# Side-chain replacements in a minibinder against a NIPSNAP protein

The target is a NIPSNAP domain-containing protein from the Terrabacteria group.

Target sequence: MYVIRRVYDVKPGSARKVASLMQQQGDAYTAAGQRSKVTIYFNGGTLPGDTNRVYMQWTDATIDSPYREGVPSVPEAAPFGAQMREHVISNRIEFFEMMIPEKMQAD

Starting binder sequence: SKEIKEIAKLLKESAKEKDVKKLEKIYKKAIKLVEKAAKNKDKKAMAQIKEYANKSLNDPKNSRKYGDIFILIVDAYLGLDPDDADQ

The predicted pose of the binder on its target:
């Protein structure tokens, strides 16, 4: 079981707008079956931490690219991504393993 | 841009390619174009992109998994979403 997270550095003042567009983008992906339910969270500068960042996170049993056979195309998501890019400075993807009972290490 | 469209084409080709020699050529072309297209030179991201291309080529059992990770890292590094390359 994996946790996959896209991390977006955004222009000051735009974090909530980007997060709003990203929620619509993520929901479109999930509704089409392209990925599991997304969780969107952000720091717009009102809390301690790394400011002006937006995160999209989801879980999956496998790591699959969108170009794999059988993965649906989701053209209705594209307008949201296009609007987000006006405010995005940089983007990366992170991969994690979920802590599950089978991964518990005895000592 | 023309580099972005060509990279997207190469990523789609890589997802279908089963011949390791042809796959290696696709990855090499894509990596070269990514290096040219990227404005913010993130050495860590580029190292990961190269690492997962190599893992895909050198591990036949897991080649698909590593190739999918390669695609995902490239898309994120370039600021792309799955359906943007068709524009």
């Amino acid at each position: 079981m994996y946790v996959i997270r896209r991390v977006y550095d955004v222009k000051p003042g735009s974090a909530r707008k980007v997060a709003s567009l990203m929620q619509q983008q993520g929901d479109a992906y999930t509704a089409a079956g392209q990925r599991s339910k997304v969780t969107i969270y952000f720091n717009g500068g009102t809390l301690p931490g790394d400011t002006n960042r937006v995160y999209m996170q989801w879980t999956d049993a496998t790591i699959d690219s969108p170009y794999r056979e059988g993965v649906p195309s989701v053209p209705e998501a594209a307008p949201f991504g296009a609007q987000m890019r006006e405010h995005v400075i940089s983007n990366r993807i992170e991969f994690f393993e979920m802590m599950i009972p089978e991964k518990m290490q005895a000592d | 841009s023309k580099e972005i469209k060509e990279i997207a084409k190469l990523l789609k080709e890589s997802a279908k390619e089963k011949d390791v020699k042809k796959l290696e050529k696709i990855y090499k072309k894509a990596i070269k174009l990514v290096e040219k297209a990227a404005k913010n030179k993130d050495k860590k991201a580029m190292a990961q992109i190269k690492e997962y291309a190599n893992k895909s080529l050198n591990d036949p059992k897991n080649s698909r998994k590593y190739g999918d990770i390669f695609i995902l890292i490239v898309d994120a590094y370039l600021g792309l979403d799955p359906d943007d390359a068709d524009q």

Every structure and outcome here comes from computed predictions of the interface, not from measurements.

## Binder helices 1, 4 and 5

Q: Does the binder's L72M, D86K mutant weaken or strengthen association with the target?

A: It is predicted to strengthen it, and becomes the running best. In helix 4, L72 rests against target S65 and F95; the longer, flexible methionine also reaches hydrophobic I4 and I93. In helix 5, D86 has no steady partner, whereas lysine hydrogen-bonds to the backbone of target P66. Either replacement could account for the gain.

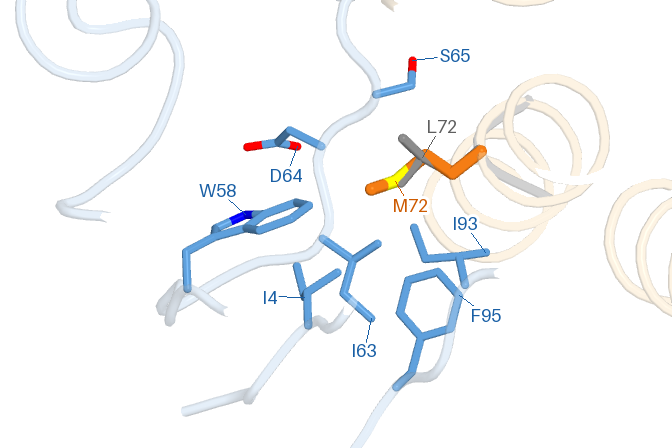
L72M near target I4, S65, I93 and F95, with the old side chain gray, the new one orange and target residues blue. Only one of the repeated predictions is pictured each time, with dashes for its possible hydrogen bonds; only those that persist from model to model count as bonds in the text.

Q: Should I prioritize I71V with D83A when choosing binders to make?

A: No, predicted binding falls sharply. The shorter valine in helix 4 keeps target Y67 but loses S65. A83 retains a hydrogen bond to the target's V74 backbone and meets Y29, Q34 and P66. Meanwhile helix 1 loses its hold: binder L11 and K12 leave target Y67, and binder A15 loses its backbone hydrogen bond to target R68. Neither replacement can be singled out.

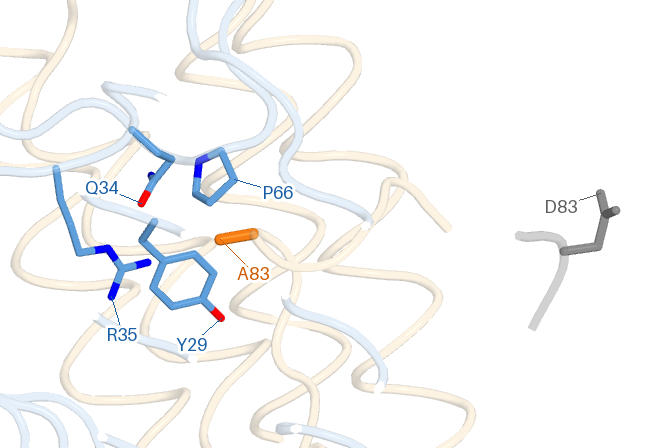
D83A near target Y29, Q34 and P66, with the old binder laid onto the new pose.

Q: Is A8K an improvement over the running best?

A: No, it is predicted to be a large step backward. A8 in helix 1 only grazes target Y67, and lysine finds no steady partner. Helix 1 again lets go, and target Y67 meets binder K50 and L57 instead. A long, charged side chain may fit poorly here.

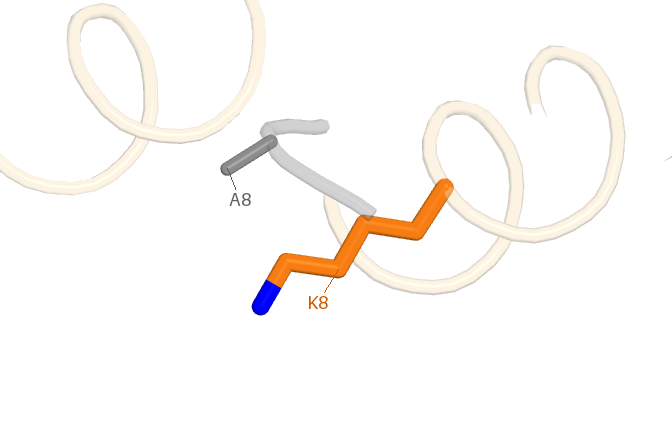
A8K, with the old binder laid onto the new pose and no target residue near enough to draw.

## Helix 4 and its neighbors against the target's strands and loop

Q: Does A76G weaken or strengthen association?

A: It weakens it in the prediction. Binder A76 nestles against target strand residues R6, R92 and I93, which glycine only brushes. Removing the methyl group probably costs both packing and helix stability.

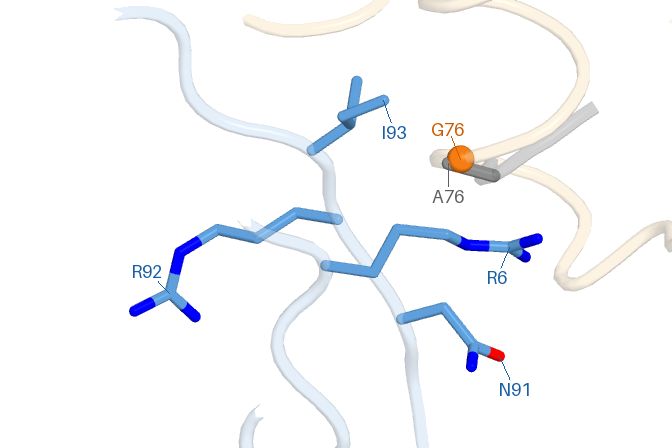
A76G beside target R6, N91, R92 and I93.

Q: Should I prioritize A76E?

A: There is no particular reason to; predicted binding is about unchanged, and alanine stays. Glutamate keeps alanine's packing partners, adding a salt bridge to target R6 and hydrogen bonds to N91. However, binder L80 and D81 lose their own bonds to target R6, so gains and losses may cancel.

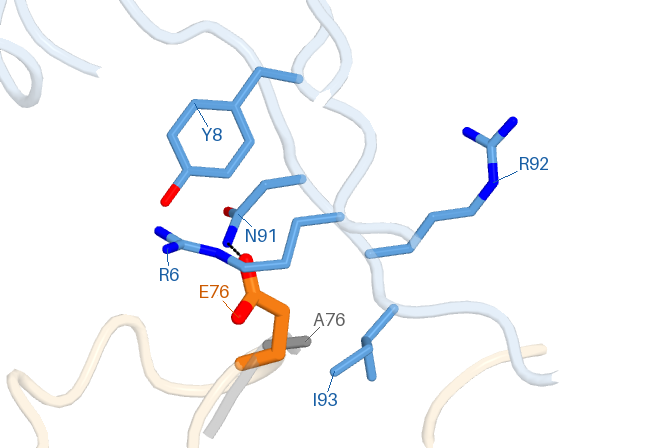
A76E beside target R6, N91, R92 and I93.

Q: Is D68S with I69F an improvement over the running best?

A: No, the prediction is far worse. Binder D68 hydrogen-bonds to target S65 and pairs with R68, while binder I69 lies against target I63 and F95. Serine removes a charge and phenylalanine adds bulk, but the mutant cannot be placed reliably on the target, so its contacts are unknown.

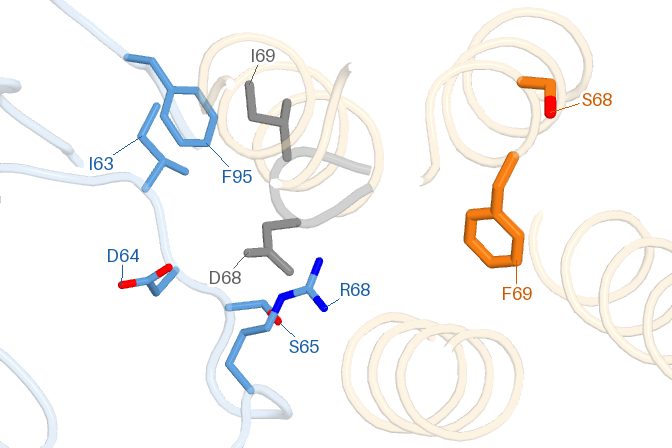
D68S and I69F laid onto the earlier design's pose, near target I63, S65, R68 and F95.

Q: Does D68Y with A76Y weaken or strengthen association?

A: It greatly weakens the modelled association. Binder Y68 still touches target I63, D64 and S65, but lacks aspartate's hydrogen bond and salt bridge. Binder Y76 keeps alanine's partners and hydrogen-bonds to target R6. Target R68 also loses hydrogen bonds with binder A15 and R64. Either ring could be responsible.

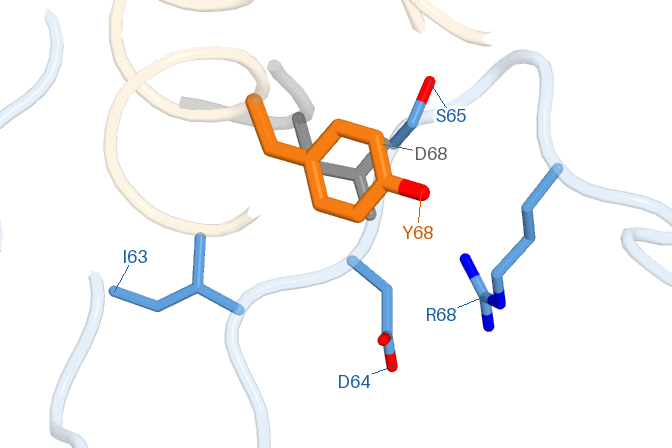
D68Y beside target I63, D64, S65 and R68.

Q: Should I prioritize I71V with M72H?

A: Not especially; expected binding is about the same, and neither is kept. This time valine retains both target S65 and Y67. Histidine loses methionine's contact with target I4, but keeps I93 and F95 and hydrogen-bonds to the D64 backbone. Valine at 71 thus seems tolerable, at least in this pairing.

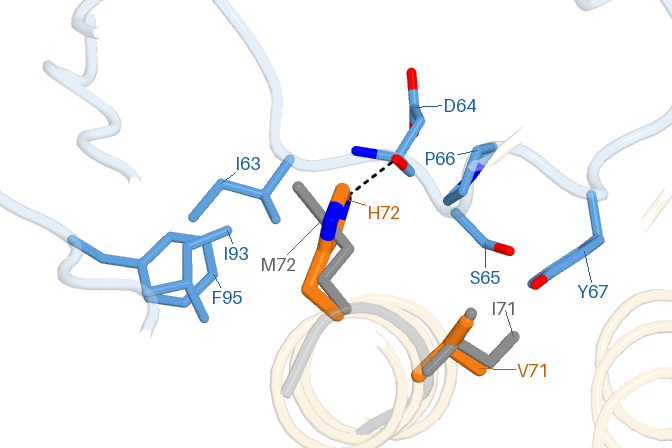
M72H and I71V near target D64, S65, Y67, I93 and F95.

Q: Is A8K with D83A an improvement over the running best?

A: No, it is a predicted step backward. Binder K8 again has no steady partner, while A83 settles against target Y29, Q34 and P66. The binder shifts, and helix 1 loses target Y67 and R68. The setback is smaller than with A8K alone, so D83A may compensate in part.

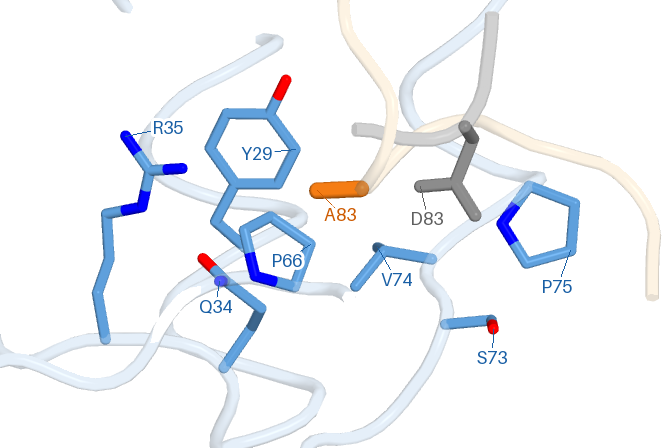
D83A among target Y29, Q34, P66 and V74.

Q: Does A76Y alone weaken or strengthen association?

A: It is predicted to weaken it greatly. Tyrosine touches target R6, R92 and I93, just as alanine does, but the following stretch suffers: binder L80, D81 and P82 lose contacts with target R6, R85 and Y29, respectively. Since glutamate is tolerated here, the rigid ring's bulk is a likelier cause than length alone.

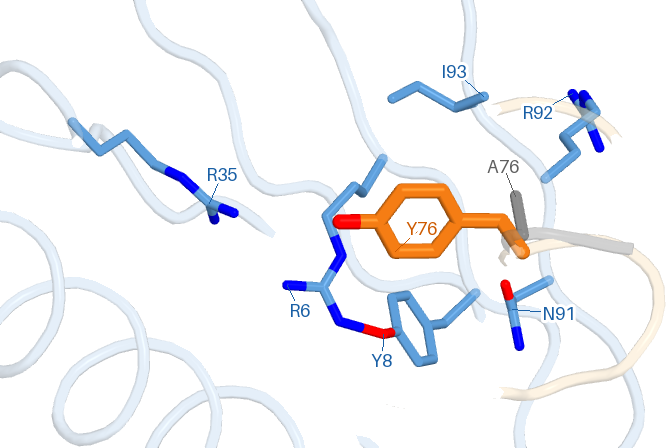
A76Y beside target R6, R92 and I93.

Q: Should I prioritize M72I with A85M?

A: No, computed binding drops steeply. Branched isoleucine lacks methionine's reach to target I4, while binder M85 in helix 5 touches target Y67 as alanine does. Helix 1 loses target Y67 and R68. Crowding around that tyrosine is plausible, but the two replacements' effects cannot be separated.

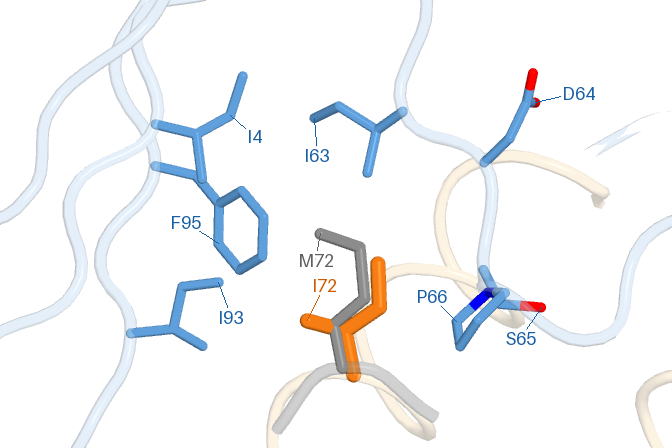
M72I near target I4, S65, I93 and F95.

Q: Is K12T with D68W an improvement over the running best?

A: No, it is a large predicted setback. The replacements remove a lysine that lies along target Y67 and an aspartate that bonds to target S65 and R68. Either loss could matter, but no dependable arrangement of the complex emerges to show what the new side chains do.

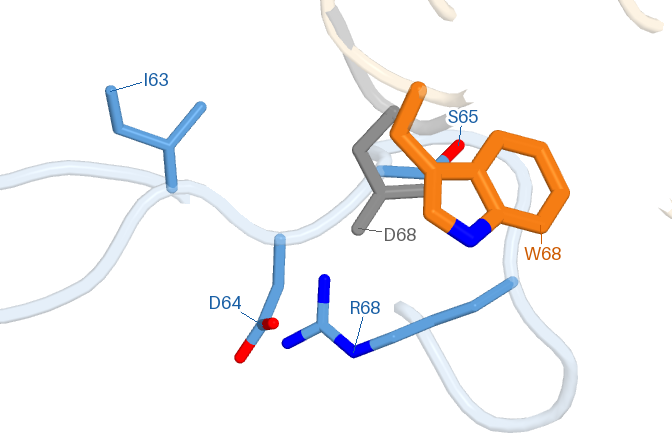
D68W near target I63, D64, S65 and R68.

## Helices 2 to 5 and the target's loops

Q: Does I31R with P82D weaken or strengthen association?

A: It weakens predicted association considerably. Binder position 31, in helix 2, has no steady target contact before or after. In helix 5, D82 keeps proline's packing against target Y29 and P66, adding hydrogen bonds to Y29 and Q34 and a salt bridge to R35. Helix 1, however, loses target Y67 and R68.

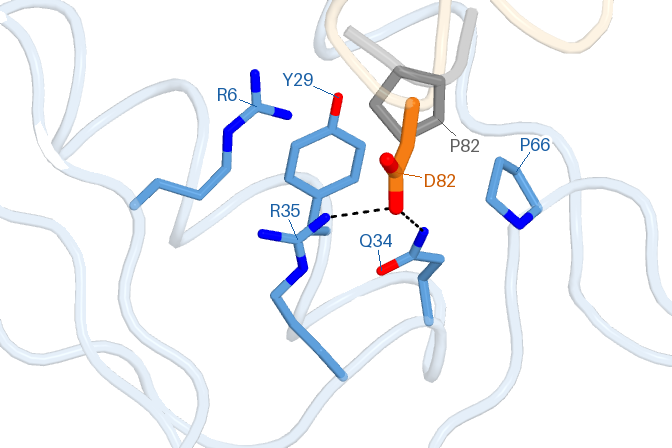
P82D in the double mutant, near target Y29, Q34, R35 and P66.

Q: Should I prioritize P82D alone?

A: Yes, predicted binding rises, and this becomes the running best. Aspartate makes the same new bonds to target Y29, Q34 and R35, suggesting that a negative charge suits this polar site. Binder D83 switches from target V74 to Y29. The comparison points to I31R as the previous mutant's problem, perhaps because arginine disturbs the binder's own packing.

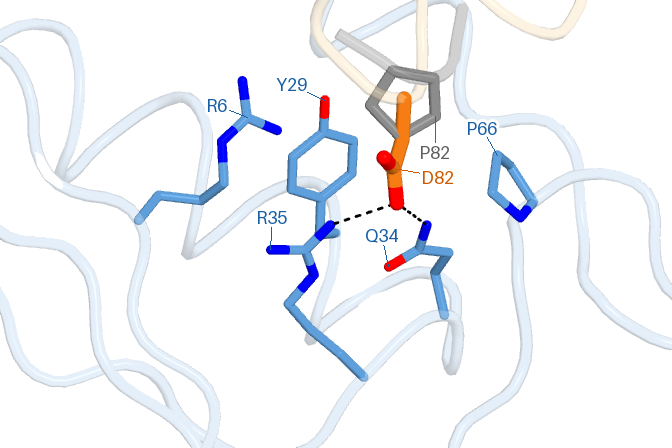
P82D alone, near target Y29, Q34, R35 and P66.

Q: Is A45I with D75L an improvement over the running best?

A: Yes, it is a predicted improvement, and both are carried forward. In helix 4, D75 only skims target P66 and Y67, whereas leucine sits against the nonpolar ring of P66. In helix 3, A45 has no steady contact and isoleucine just reaches target R92. Binder N40 also gains a hydrogen bond to the target's I89 backbone. Added hydrophobic packing may help, though neither replacement is tested alone.

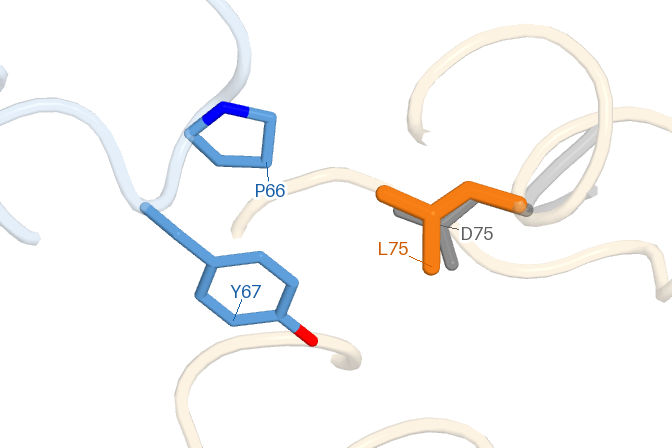
D75L beside target P66 and Y67.

Q: Does D68K weaken or strengthen association?

A: It is predicted to weaken it greatly. Binder D68 lies near the like-charged target D64, and lysine turns that into a salt bridge. Yet it gives up the hydrogen bond to the target's S65 backbone and the salt bridge to R68, which appear to be worth more than the new pairing.

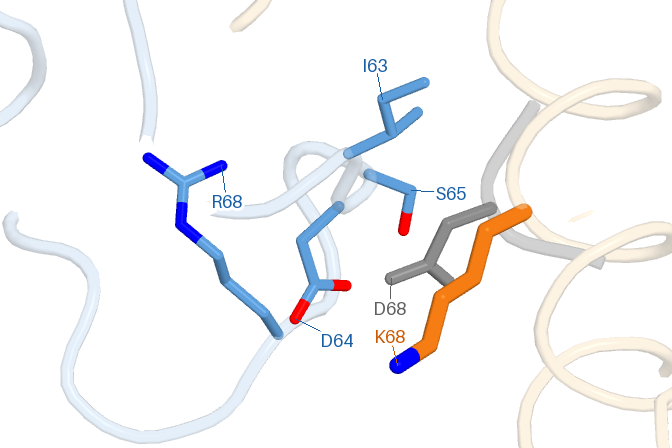
D68K beside target I63, D64, S65 and R68.

## The whole interface

The overall best design carries A45I, L72M, D75L, P82D and D86K. It is predicted to bind far better than the start, with a confidently modelled interface.

Final binder sequence: SKEIKEIAKLLKESAKEKDVKKLEKIYKKAIKLVEKAAKNKDKKIMAQIKEYANKSLNDPKNSRKYGDIFIMIVLAYLGLDDDDAKQ

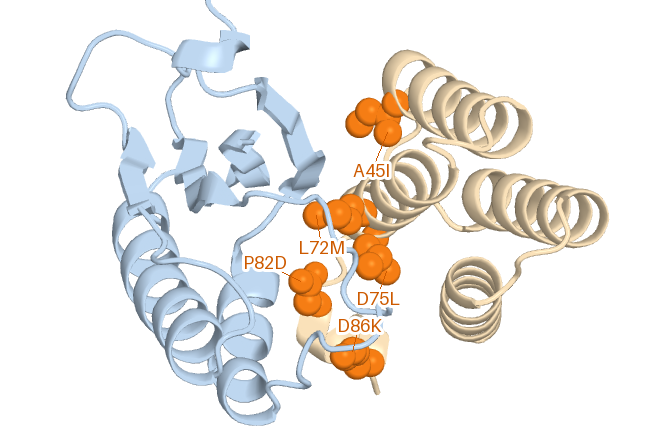
The final complex, with the target pale blue, the binder pale orange and side chains that differ from the start as orange spheres.

The predictions favor a hydrophobic face on binder helix 4: I69, M72 and I73 over target I63, I93 and F95, with L75 against target P66. Position 76 suits alanine and tolerates glutamate, but not glycine or tyrosine. Aspartate is favored at 68, facing target S65 and R68; every mutant replacing it fares far worse, although only lysine is tested alone.

Further along, the predictions favor acidic residues facing arginines: binder D81 with target R6 and R85, binder D82 with target R35, and binder D84 with target R85. Binder K86 adds hydrogen bonds to the backbone of a target loop.

They also favor keeping binder L11, K12 and A15 against target Y67 and R68, contacts that many poorer mutants lose. That argues against lysine at binder position 8 or arginine at 31, even though neither steadily touches the target.